# Designing a minibinder against thioredoxin

An exposed strand edge poses a double problem: its backbone needs hydrogen-bond partners in precise register, while the side chains around it need neighbors of matching shape and charge. Thioredoxin from Pseudomonadota offers such an edge, flanked by a helix and loops that mix oily and polar groups. All structures here are predicted, and each mutation's effect is inferred from those predictions, not measured.

Target sequence: MADTSVPDFFQRFPMERVTTGELDAELARDDDRIVILFLWGRDCPNCDIAKRQILLTPERFAWPEVRWLHDNVYDDPKMATRFGLHGIPALFVFHRGKKLGRITSWPGADAFVDAVNRQIAATGATA

Starting 65-residue binder: MKDVYAIIFENGDIIVVINGKMYTFDGVKFYYDEKNGILYIYADGKLKIVKISDDDDDKYVIFIL

Backbone model:
């Protein structure tokens, strides 16, 4: 059954779906963008808040320096095991295959945007 | 109801969000106990302890020292 909590989110704000088995290859690509991995699933009010806030101002989250990946951890539970997750949403940030950090749950649009902007500046990531 | 979230980077750049208010730490020493959701931050000469909220309505006690 499709997720109906925020219908059509990934059509309205595209992200690439990656599974646990695909993740290492996707992180190893010769790509200078920051990778943000959005981990979500059903029955997740804070996932819904994150999706709705992104859709309110999608231009704030569409950095040319960022590549968005996502995975539904209820459909791919090995991803939750890989990152030792105890809750969702969770977001992990990488640059050139190196994990830069994590965002626990959804901290709100302003904090999230500020954090990503700081990492773009710190890494020198380019589109 | 307390909403406590964190943005944690390996270089010690950390933003803690408590009920929508941001507290920013630049390049600090820290330890994140992922299993228990407890973030230990050494900043301003103090150990600060933050319990991160989860999706459950049963909220943990928050320690800010």
């Amino acid at each position: 059954m499709a997720d109906t909590s925020v219908p059509d989110f990934f059509q309205r704000f595209p992200m690439e779906r990656v599974t646990t088995g695909e993740l290492d290859a996707e992180l190893a690509r010769d790509d200078d963008r920051i990778v943000i991995l959005f981990l979500w699933g059903r029955d997740c009010p804070n996932c819904d808040i994150a999706k709705r806030q992104i859709l309110l101002t999608p231009e704030r989250f569409a950095w040319p320096e960022v590549r968005w990946l996502h995975d539904n951890v209820y459909d791919d539970p090995k991803m939750a095991t890989r990152f030792g997750l105890h809750g969702i949403p969770a977001l992990f940030v990488f640059h050139r295959g190196k994990k830069l950090g994590r965002i626990t749950s959804w901290p709100g649009a302003d904090a999230f945007v500020d954090a990503v902007n700081r990492q773009i500046a710190a890494t020198g990531a380019t589109a | 109801m307390k909403d406590v979230y964190a943005i944690i980077f390996e270089n010690g750049d950390i933003i803690v969000v408590i009920n929508g208010k941001m507290y920013t730490f630049d390049g600090v020493k820290f330890y994140y106990d992922e299993k228990n959701g407890i973030l230990y931050i050494y900043a301003d000469g103090k150990l600060k302890i933050v319990k991160i909220s989860d999706d459950d309505d049963d909220k943990y006690v928050i320690f800010i020292l």

Binder strand 1 pairs with the target's backbone at L100, R102 and T104. Mutations always refer to the binder, and each design is built from, and compared with, the best design so far.

## Strand 1 and the helix beside it

What happens with A6V and F9L? Binder A6 hydrogen-bonds through its backbone to target T104, while F9 rests against the target's V93, L100, G101, A115 and Q119. The design ranks lower, and the model cannot place it with confidence. Leucine may fill that hydrophobic patch less fully than a ring, though the bulkier valine could also be responsible.

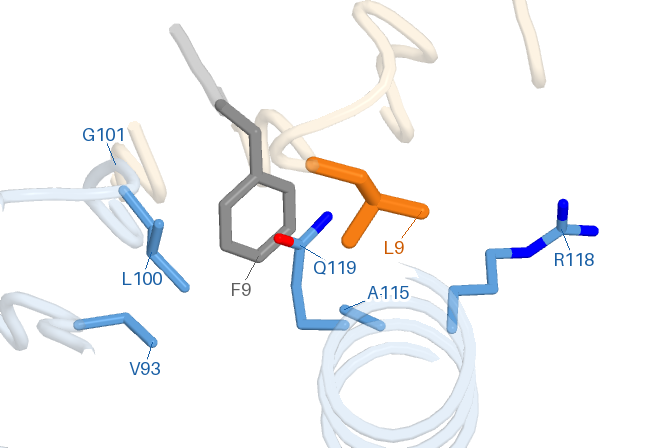
F9L, laid onto the earlier pose near target V93, L100 and A115, with the old side chain gray, the new one orange and target residues blue. These views use one predicted model apiece and draw its polar contacts as dashes; a bond that most other predictions lack is treated as absent in the text.

How do I8Q and M22W fare? Binder I8 pairs with the backbone of target R102, and M22 touches target A111. The combination is computed to be unfavorable and yields no reliable pose. Glutamine favors strands less than isoleucine does, and tryptophan may crowd the helix.

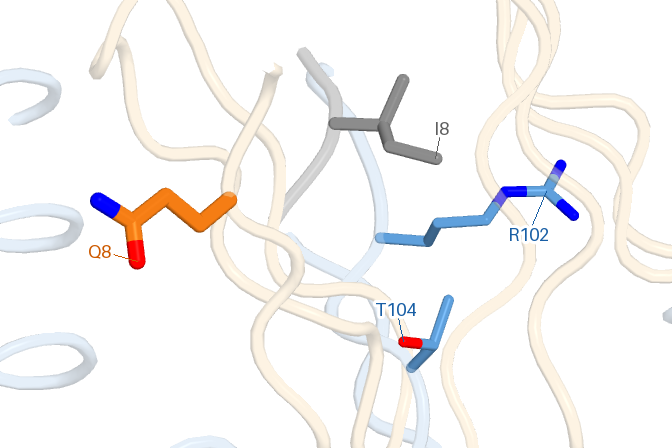
I8Q, laid onto the earlier pose beside target R102 and T104.

What if I8Q comes with M22F instead, changing the same contacts with target R102 and A111? This design also underperforms in silico, its placement uncertain. The shared glutamine is a suspect, but both designs also put a ring at position 22, so the causes remain entangled.

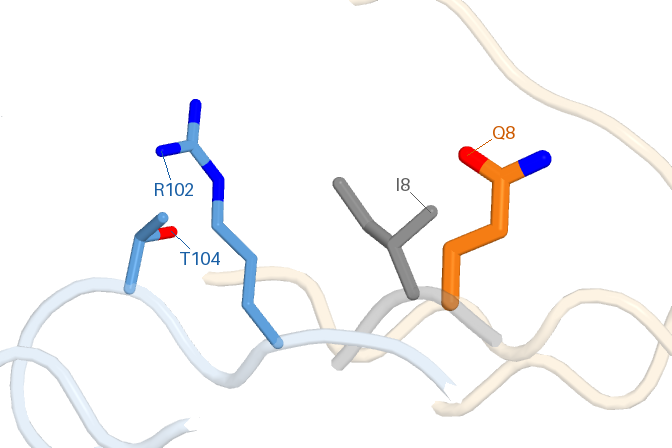
I8Q beside target R102 and T104.

What follows from Y5F and F9I? Binder Y5 lies along target S105, W106 and P107, and F9 covers the patch around target V93. By the model, the design is less likely to bind, and no dependable pose emerges. Losing either a polar tip at position 5 or a broad ring at position 9 might explain it.

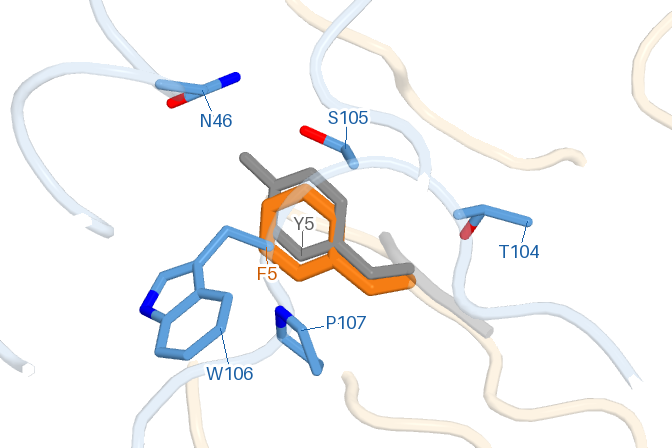
Y5F near target S105, W106 and P107.

## The margins and the target's loops

What do V16I and V17T do? Binder V16 has no lasting target contact, and V17 only grazes target P107 and A111. The ranking is essentially unchanged, and the starting design stays. I16 still makes no consistent contact, while T17 settles against target P107, suggesting that this margin tolerates modest changes.

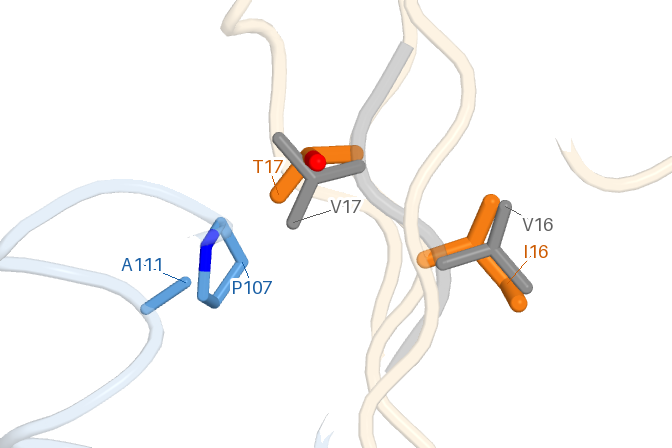
V17T and V16I near target P107 and A111.

How does the binder respond to Y5K, Y32F and G37M? Its Y5 lines target S105 through P107, Y32 leans on target R102, and G37 makes no regular contact. The design ranks far higher and becomes the best design so far.

K5 preserves the old packing and adds a hydrogen bond to the backbone of target W106. F32 stays on target R102, M37 reaches target H86 and T104, and binder E34 gains a backbone hydrogen bond with H86. Lysine suits a site that takes both a hydrocarbon stem and a donor tip, and methionine may fill empty space, but no single mutation can be credited.

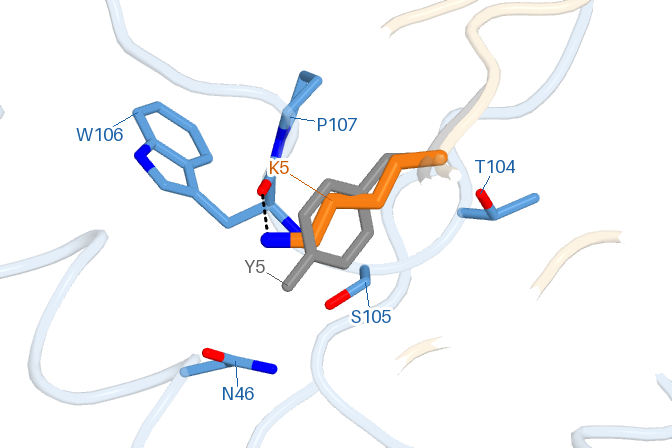
Y5K near target S105, W106 and P107.

What comes of D13L and E34Q? Binder D13 skims target Q119, while E34 forms a salt bridge with target R102 alongside its bond to H86. The pair is computed to be favorable, and both mutations are carried forward.

L13 packs against target R118. Q34 keeps the H86 bond, hydrogen-bonds to R102 and reaches the backbone of target F83 and G84. Binder I8 gains packing on R102, although I15 loses target D114 and M37 loses T104. An amide can both donate and accept hydrogen bonds, which may suit this loop better than a carboxylate, though leucine could share the credit.

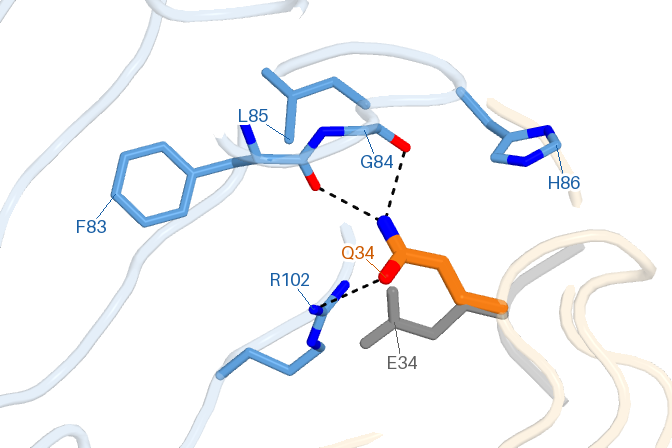
E34Q among target F83, G84, H86 and R102.

Where do A6H, L13M and Q34K lead? Binder A6 pairs with target T104, L13 contacts target R118, and Q34 links the target's F83, G84, H86 and R102. The design is much less likely to bind, by the model, which finds no convincing pose. Lysine would bring positive charge near R102, and histidine may crowd the paired strands.

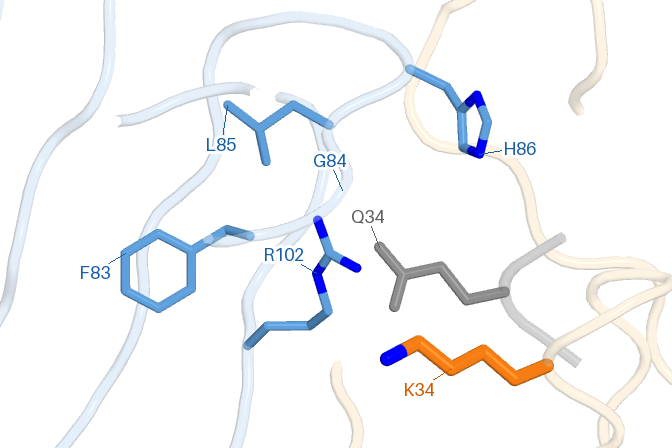
Q34K near target F83, G84, H86 and R102.

## The ends of the interface

What is the effect of N11M and D57E? Binder N11 hydrogen-bonds to target Q119, and D57 brushes the target's P45 and N46. The design ranks far lower, with no trustworthy placement. Methionine cannot replace the amide's hydrogen bonding, but so small a contact does not clearly explain so large a drop.

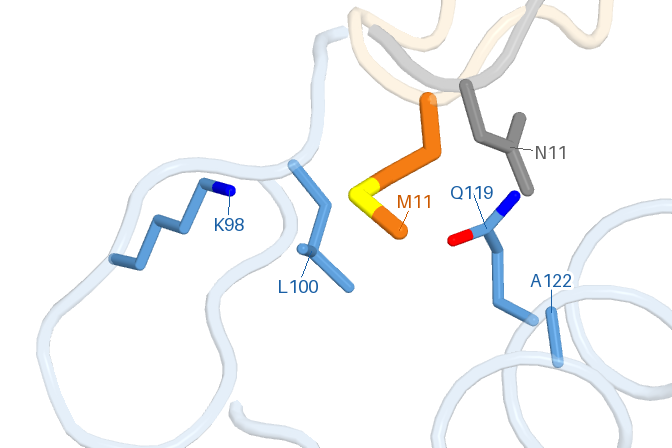
N11M near target L100, Q119 and A122.

How do F9Q and E10S turn out? Binder F9 covers the patch around target V93, and E10 both pairs with and packs against target L100. The result is computed to be strongly unfavorable, and the pose is unresolved. A polar amide probably fits the oily patch poorly, while serine offers L100 little surface.

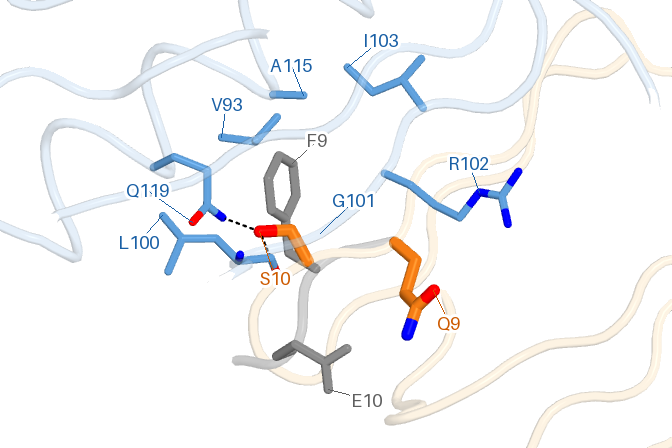
F9Q and E10S near target V93, L100 and Q119.

What about N11S with D57K? Binder N11 again starts bonded to target Q119, with D57 just reaching the target's P45 and N46. This design underperforms in silico. S11 only skirts Q119, K57 makes faint contact with target D43, and binder Y60 picks up target Y74. Serine may be too short to keep the hydrogen bond, though the charge reversal could matter too.

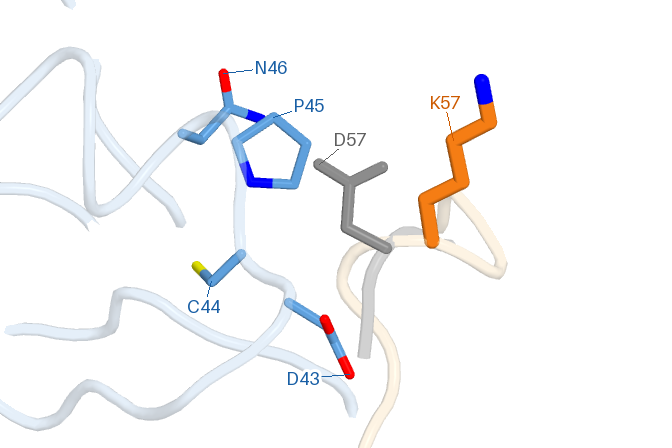
D57K near target D43, P45 and N46.

What results from N11D and F32L, given that binder N11 bonds to target Q119 and F32 lies against target R102? The design ranks lower, yet both contacts survive, so they do not explain the outcome. Perhaps an aromatic face suits arginine better than leucine does, or the added charge is costly.

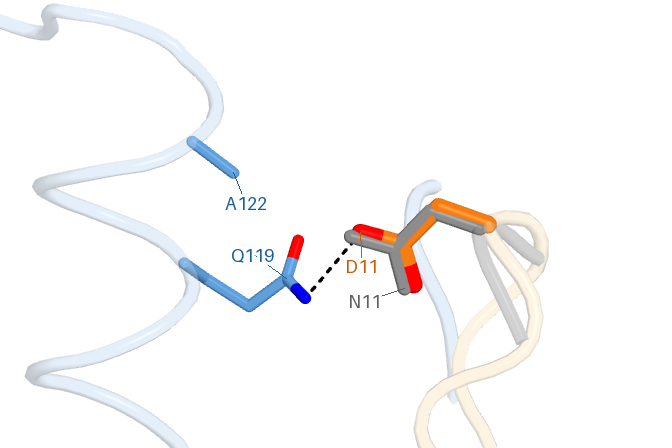
N11D near target Q119 and A122.

## The helix face and the paired strand

How do M22R and V50A compare? Binder M22 touches target A111, and V50 has no persistent target contact. The design outperforms the best design so far in silico and takes its place. R22 retains A111 and adds a salt bridge to target D114, while A50 remains off the interface and binder I15 loses target A115. The new charge pair is the likeliest reason, although V50A is not tested separately.

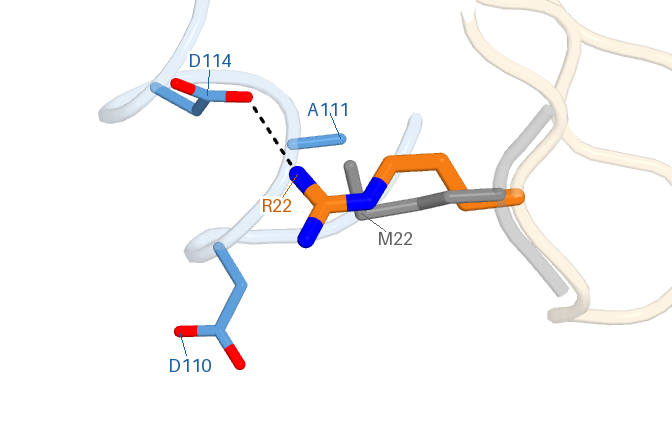
M22R near target D110, A111 and D114.

What happens under K5N, F9I and M37K? Binder K5 packs along target S105 through P107 and bonds to W106, F9 covers the V93 patch, and M37 touches target H86. The model finds binding far less likely and settles on no clear pose. Asparagine lacks lysine's reach, isoleucine lacks the ring, and lysine adds charge beside H86, so any of them could contribute.

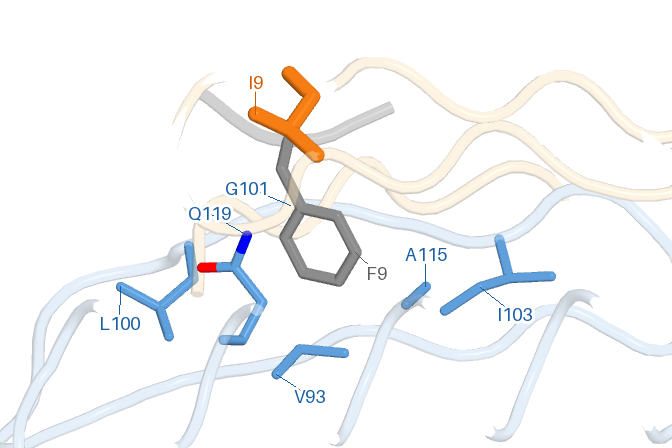
F9I, laid onto the earlier pose near target V93, L100 and I103.

What do I7L and R22K bring? Binder I7 nestles among target I103, P107, A111 and A115, while R22 contacts target A111 and D114. The design ranks about level, and neither mutation is kept.

K22 preserves both contacts, including the salt bridge. L7 loses target A115, but binder F9 and I15 pick it up, and F9 also reaches I103. Binder N11 and V17 let go of target Q119 and P107, respectively. Similar side chains seem to redistribute contacts with little net effect.

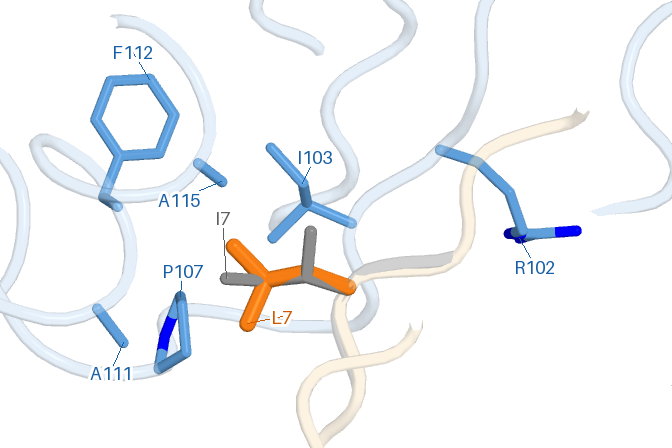
I7L among target I103, P107, A111 and A115.

How does the design fare with E10I and D26S? Binder E10 pairs with and rests on target L100, and D26 forms a salt bridge with target R118. It ranks much lower and has no confident placement. Serine gives up the charge pair, and branched isoleucine may strain the loop following strand 1.

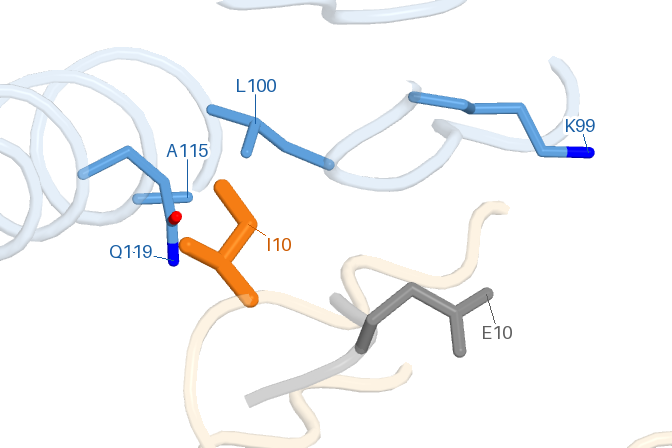
E10I, laid onto the earlier pose near target K99 and L100.

## What this target wants

The best design overall carries Y5K, D13L, M22R, Y32F, E34Q, G37M and V50A. It ranks far above the start, and its predicted interface is confident.

Final sequence: MKDVKAIIFENGLIIVVINGKRYTFDGVKFYFDQKNMILYIYADGKLKIAKISDDDDDKYVIFIL

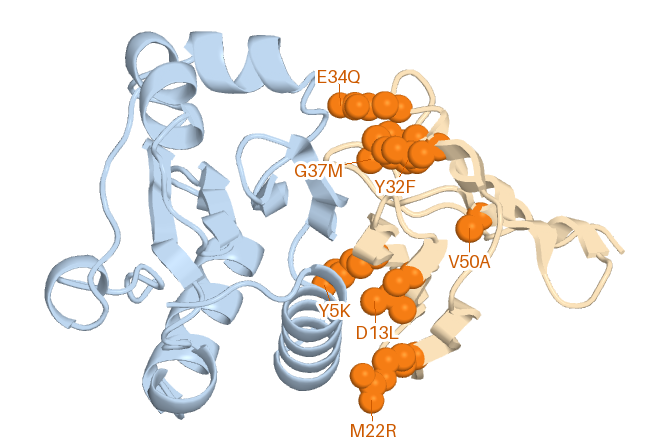
The final complex, with the target pale blue, the binder pale orange and side chains that differ from the start as orange spheres.

The predictions favor backbone pairing of binder positions 6, 8 and 10 with target T104, R102 and L100. Between them, they favor an aliphatic residue at 7, where isoleucine and leucine both appear acceptable, and phenylalanine at 9 over target V93. Lysine at 5 supplies packing and a hydrogen bond to target W106.

Along the target's helix, the favored binder has a positive residue at 22 for D114, aspartate at 26 and leucine at 13 for R118, and asparagine at 11 for Q119. On the other side, it has phenylalanine at 32 against target R102, with glutamine at 34 and methionine at 37 engaging the H86 loop.

The predictions argue against replacing the binder's F9, E10 or N11, enlarging A6, putting glutamine at 8 or a ring at 22, removing the charge at 26, and placing lysine at 34 or 37. Because mutations always come in groups here, these warnings are firmer for the combinations than for any single residue.